Fitting a Minibinder to SarZ

The surface our binder covers on SarZ, an HTH-type transcriptional regulator from a Clostridiales bacterium, spans several helices and their neighboring loops, mixing hydrophobic side chains with charged ones. The binder lays two helices across it. The structures here are models, and every effect on binding is a prediction drawn from them, not a measurement.

The target is: MKTSEIVKEIMEIFVKPKRQKQHIQEIIGDLSKGEVGILAYLLNEKNNISSNELESHLQVSSARIASTLNSLEKKGLIKRSKSEEDKRKIVISITTNGITKIEEHQEKVKRYVERLVETLGEKDSLEFIRIVKRIKEITRESIIEDQKEEKC

The starting binder is: PSSSSIRFRAWVIFEEGLRLAIAIVLDEEEEEDSEEGRRRRAARAMLALLLALVRVFILEELSQ

Predicted starting complex, target first:
């Protein structure tokens, strides 16, 4: 089978399906992907981060970030406070309710993946893991090569 | 430094892939409910997750 035929088949898999947001919410909860991203980041990477720093990390409009942060604050999942180091600086932190909410989301994701593995079967799931590991290694090698060619 | 910005985007990218995987499974339930259809949907969902993982792998390697 030619590479071009394989690529075409792969790309056709991503034809956008009809989505029912209500059904997705039933499976993984009512957080938007932006809300999940912010909560997961605060929990796992860096708490007490400025909104300016968050904006510099996202490649989306500052209006979208502000809207997402306002939604999270209204839900009680984050809070805004003055920095201990610089009281003129406003920092964003995850609340206890925010931790609970993102952990519940992550548990629902785990259960969804468990159902996928059960449907696919052990043999094919182990093959998927092997392919993921191989692609991770190939990707790492490609990035290292590109960085050696980078001008600065 | 720049690794923080890459990791934030990685969380969003993974969530996007997850939602695509779920949508694939939900969409095909309306058209086909057979053992072969269920396996095909699961395989497509896993490939959607693979795409998200590849994008995350790229971002993680850039953080080093």
């Amino acid at each position: 089978m030619k590479t071009s035929e394989i690529v075409k088949e792969i790309m056709e898999i991503f034809v956008k399906p009809k989505r029912q947001k209500q059904h997705i919410q039933e499976i993984i909860g009512d957080l938007s992907k932006g809300e999940v991203g912010i909560l997961a980041y605060l929990l796992n990477e860096k708490n007490n981060i400025s909104s300016n720093e968050l904006e510099s990390h996202l490649q989306v409009s500052s209006a979208r970030i502000a809207s997402t942060l306002n939604s999270l604050e209204k839900k009680g999942l984050i809070k805004r406070s003055k920095s201990e180091e610089d009281k003129r600086k406003i920092v964003i932190s995850i609340t206890t309710n925010g931790i609970t909410k993102i952990e519940e989301h992550q548990e629902k994701v785990k259960r969804y993946v468990e159902r996928l593995v059960e449907t696919l079967g052990e043999k094919d799931s182990l093959e998927f893991i092997r392919i993921v590991k191989r692609i991770k290694e190939i990707t790492r090698e490609s990035i290292i090569e590109d960085q050696k060619e980078e001008k600065c | 430094p720049s690794s923080s910005s890459i990791r934030f985007r990685a969380w969003v990218i993974f969530e996007e892939g997850l939602r695509l995987a779920i949508a694939i499974v939900l969409d095909e339930e309306e058209e086909e409910d057979s053992e072969e259809g269920r396996r095909r949907r699961a395989a497509r969902a896993m490939l959607a997750l693979l795409l998200a993982l590849v994008r995350v792998f790229i971002l993680e390697e850039l953080s080093q």

Each mutant makes one or more swaps in the reference, the best binder so far, which at first is the starting design.

We begin with S5A, in the binder's first helix, and the prediction places it above the reference. Serine rests against target H57. Alanine makes a backbone hydrogen bond there and packs on target L58 and Q59, while binder S2 and S4 gain hydrogen bonds. A small, helix-friendly side chain probably lets this end sit closer. S5A becomes the reference.

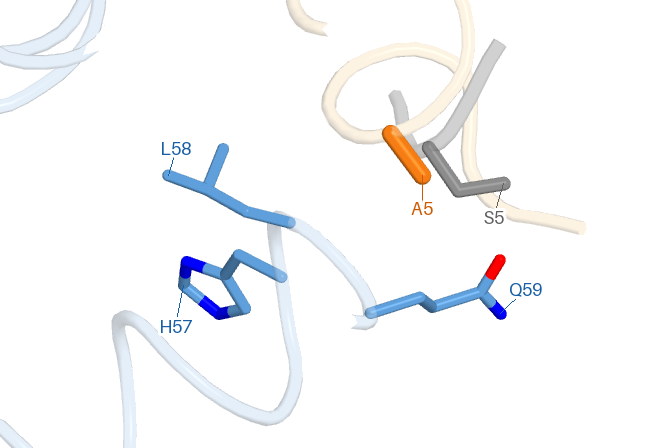
S5A beside target H57, L58 and Q59, with the old side chain gray, the new one orange and target residues blue. The close-ups each come from a single predicted structure, whose polar contacts are dashed; the discussion ignores those that don't recur across predictions.

The S2T/L62I form is predicted to grip about as tightly. Threonine, also bearing a hydroxyl, preserves the opening loop's hydrogen bond to the backbone of target H57. In the second helix, isoleucine only grazes target I143, where leucine packs. We keep the reference.

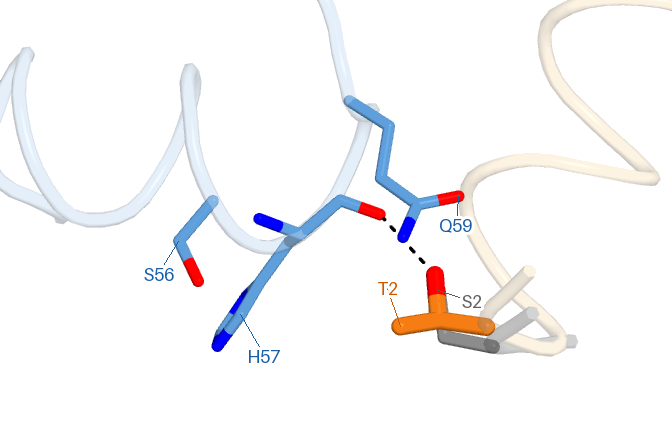
S2T with target S56, H57 and Q59.

All told, R19M/A23G/A48G/L50Y is expected to bind far more weakly. Methionine gives up arginine's packing on target I24, I28 and K33 and its hydrogen bond to the L31 backbone. Tyrosine keeps leucine's partners, and both glycines hardly meet the target. Glycine may loosen each helix, but we cannot apportion blame.

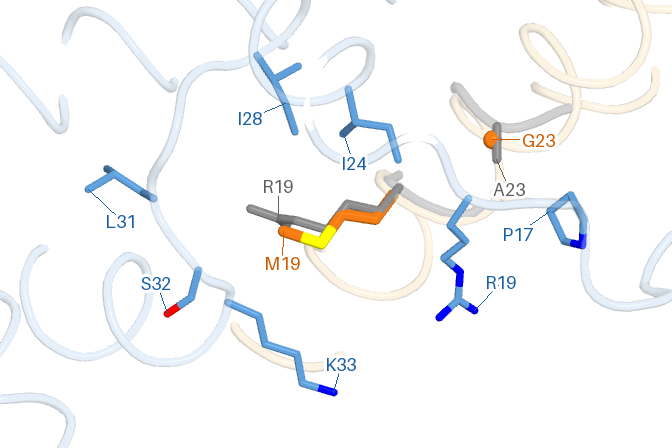
R19M and A23G with target P17, I24, I28, L31 and K33.

Modeling puts P1I/F8D far below the reference. Position 1 only brushes the target either way. In the first helix, phenylalanine covers target G37, I38, L58 and V60; aspartate keeps only L58 of these, picks up Y41 and sits near target E45. Lost hydrophobic cover and repulsion between like charges are plausible causes.

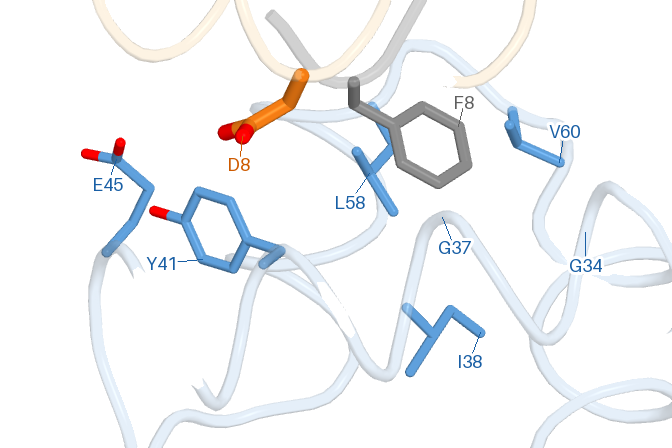
F8D with target G37, I38, Y41, E45, L58 and V60.

With I58Y, in the second helix, the predicted grip is about the same. Tyrosine packs on target T139 and I143, which isoleucine only skims. The added contact brings no clear benefit, so the reference stays.

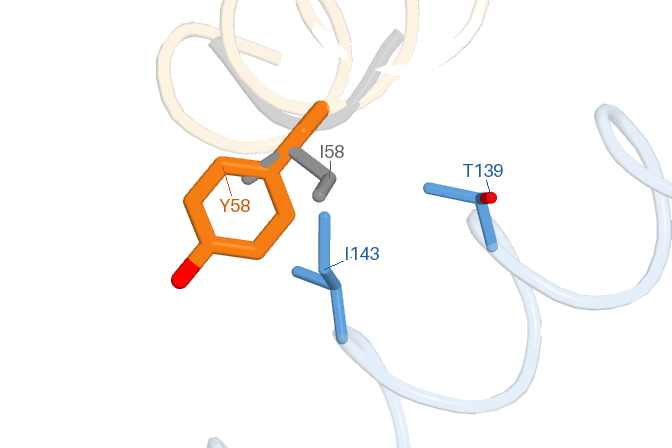
I58Y with target T139 and I143.

Taken together, F8L/L20Q/R38V/L47K binds far more weakly in the model. Leucine 8 trades target V60 for Y41, and the binder's first residues lose hydrogen bonds. Glutamine 20 lets go of target P17, valine 38 stays peripheral, and lysine 47 sets a charge against hydrophobic target I13. Several of these could contribute.

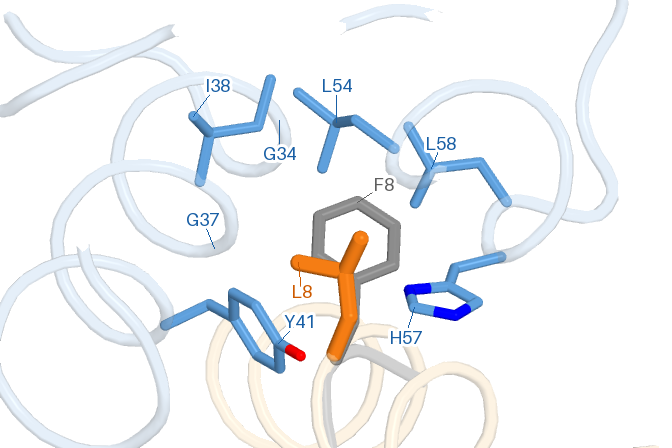
F8L with target G37, I38, Y41 and L58.

The calculation places A5E/I22K far below the reference. Glutamate loses alanine's backbone hydrogen bond and its packing on target L58 and Q59. Farther along the first helix, lysine keeps target I28 and Y112 but loses I24 and I27. Both swaps put charge where nonpolar side chains were packed, which is probably costly.

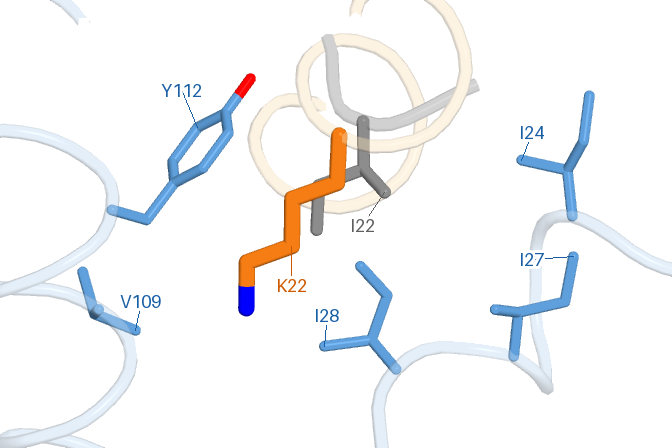
I22K with target I24, I27, I28 and Y112.

The R19Y form is expected to hold less tightly. Arginine lies along target I24, I28 and K33 and hydrogen bonds to the L31 backbone, whereas tyrosine retains only I24. The rigid ring may fit here less easily than a flexible chain.

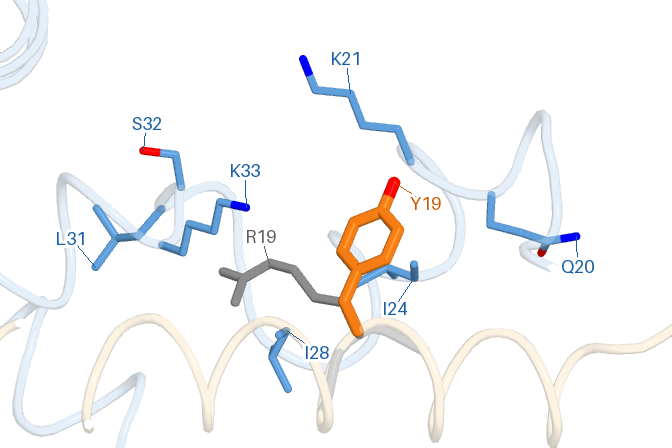
R19Y with target I24, I28, L31 and K33.

On balance, L49Q is predicted to bind more weakly. This second-helix leucine only grazes target L116, and glutamine makes no lasting contact. Yet binder S4 and I22 lose hydrogen bonds to the target, so leucine may help by supporting the binder's own fold.

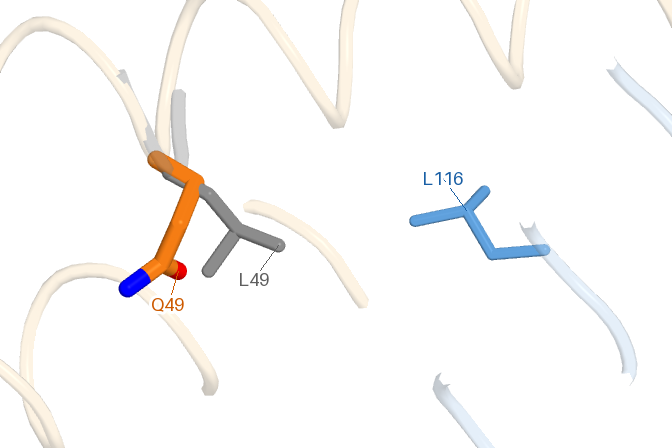
L49Q with target L116.

The prediction for I58V is about level with the reference, which stays. Valine, like isoleucine, skims target T139 and I143. With smaller and larger side chains both tolerated, this position looks permissive.

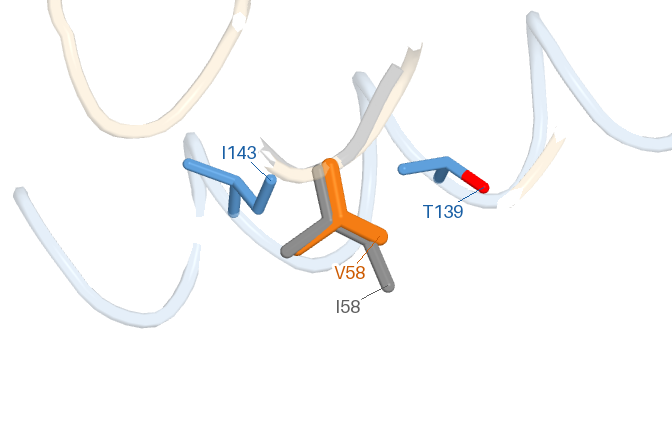
I58V with target T139 and I143.

The A45T/L47A/A48M/L50I form, altered along the second helix, has a far looser modeled grip. Threonine adds target Y112, and methionine packs on target I13 and F14. But alanine 47 nearly loses I13, and isoleucine 50 loses target I135. Two new beta-branched residues may also strain the helix, though no swap is tested alone.

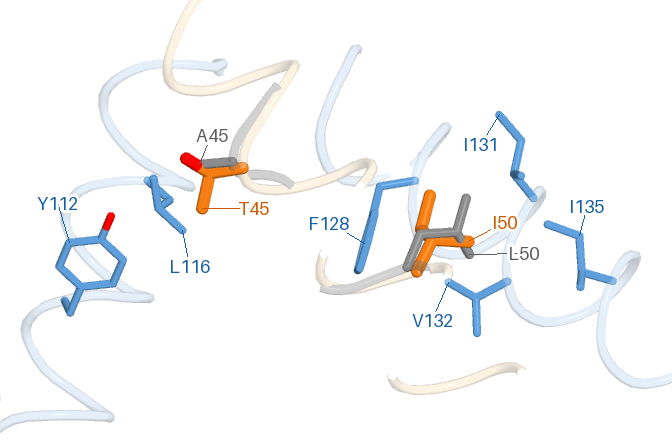
L50I and A45T with target Y112, L116, F128, V132 and I135.

All told, S4A/F8Y/L26E/E30D is predicted to bind more strongly. Alanine 4 exchanges a hydrogen bond to target E45 for packing on Y41. Tyrosine 8 keeps a ring on target G37, L58 and V60, though it loses I38. Glutamate 26 trades target H23 for Q20, and both it and loop aspartate 30 gain backbone hydrogen bonds with target K21. That anchoring may outweigh the hydrogen bonds lost at target Y112, but the credit is shared. All four swaps enter the reference.

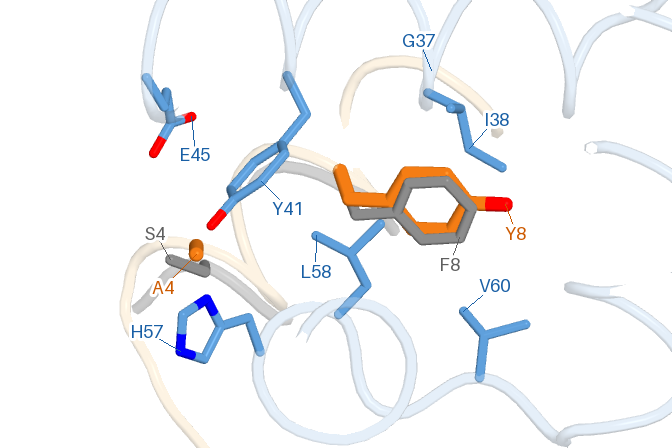
F8Y and S4A with target G37, Y41, E45, H57, L58 and V60.

Modeling places E28L, in the binder's connecting loop, below this new reference. Glutamate packs on target R19 and pairs with it backbone to backbone; leucine has no stable contact. Leucine could make the same backbone bond, so the swap probably shifts the loop.

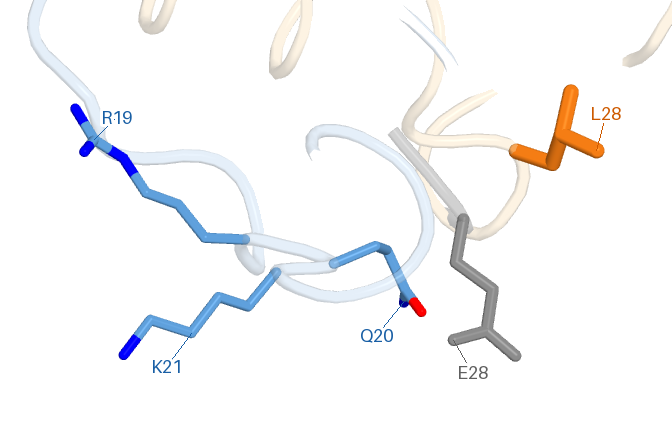
E28L with target R19, Q20 and K21.

The R9Q/I22Y/E26D/A45M form is predicted to grip far less tightly, and the model cannot place it reliably. In the reference, binder R9 makes no steady contact, I22 nestles among target I24, I27, I28 and Y112, E26 holds target K21, and A45 meets target L116. Crowding at 22 or 45 is conceivable, but there are no trustworthy new contacts to show it.

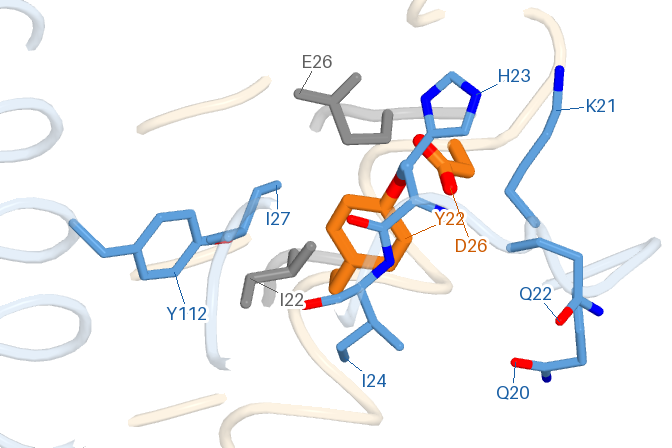
I22Y and E26D with target K21, I24, I27 and Y112.

Overall, A5L is expected to bind no differently. Leucine still packs on target L58 and Q59. Hydrogen bonds to target H57 disappear, but binder R9 gains one to Q59, perhaps compensating. So a larger nonpolar residue fits too, though we keep alanine.

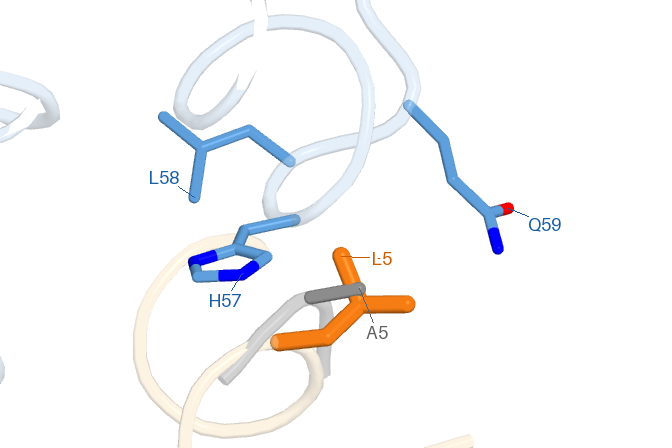
A5L with target H57, L58 and Q59.

The computed standing of S2L/Y8H/R19K/E26Y is far below the reference. Leucine 2 loses the hydrogen bond to target H57, and histidine 8 no longer reaches target V60. Lysine 19 and tyrosine 26 drop the hydrogen bonds to target L31 and K21, respectively. These scattered losses may add up.

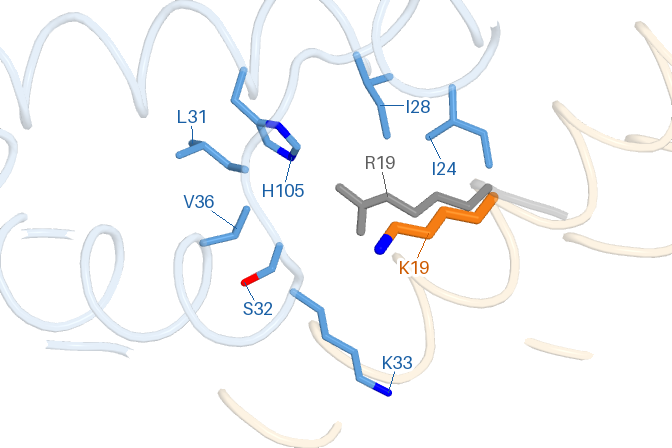
R19K with target I24, I28, L31 and S32.

The R38K/L62R form, changed at both ends of the second helix, is predicted to grip more tightly. Lysine brushes target T119 as arginine did, and arginine 62 packs on target I143 as leucine did, so their own contacts do not explain the gain. Binder F57 moves from target V132 toward T139 and R140, suggesting that the helix resettles. Both swaps join the reference.

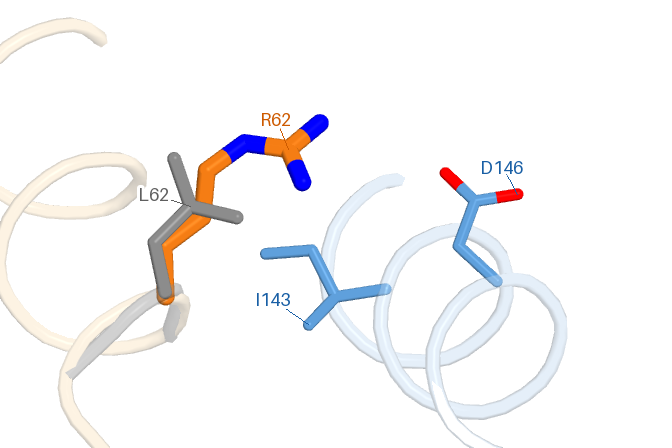
L62R with target I143 and D146.

All told, R19E leaves predicted binding about the same, and the reference stands. Glutamate keeps target I24 but loses K33 and the hydrogen bond to L31, while binder L20 and E26 gain contacts. Neither that bond nor the positive charge seems essential here, so their loss alone is an unlikely explanation for the tyrosine result.

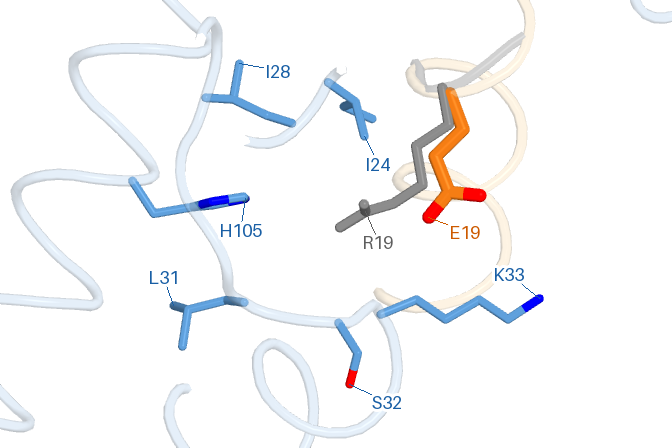
R19E with target I24, L31 and K33.

The best design therefore carries S4A/S5A/F8Y/L26E/E30D/R38K/L62R. It is predicted to bind far better than the start, with a confidently modeled interface.

Its sequence is: PSSAAIRYRAWVIFEEGLRLAIAIVEDEEDEEDSEEGKRRRAARAMLALLLALVRVFILEERSQ

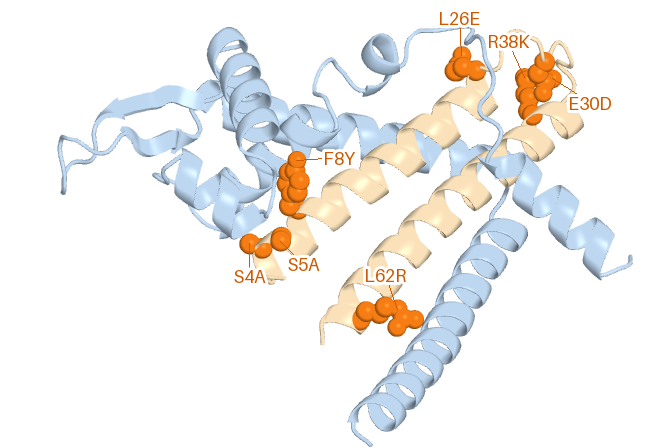
The final complex, with the target pale blue, the binder pale orange and side chains that differ from the start as orange spheres.

So what does this target want? In the binder's first helix, the predictions favor a nonpolar residue at 5 against target L58 and Q59, a large aromatic ring at 8 over target G37, L58 and V60, and isoleucine at 22 among target I24, I27, I28 and Y112. Position 19 accepts arginine or glutamate better than tyrosine. Binder W11 on target V36 and A40, and salt bridges from binder R7, E16 and E61 to target E45, K33 and R140, also feature in the modeled interface, though no mutant tests them.

Around the connecting loop, the predictions favor acidic residues at 26, 28 and 30, with backbone bonds to target R19 and K21. In the second helix they favor keeping leucine at 47 and 50, facing target I13 and the F128, V132 and I135 patch, and at 49 despite its slight contact. Position 58 is flexible, and lysine 38 with arginine 62 is favored as a pair.

The predictions discourage a polar residue at 49 and leucine at 28. Less certainly, since these swaps come in groups, they discourage charge at 5, 8, 22 or 47 and glycine within the helices.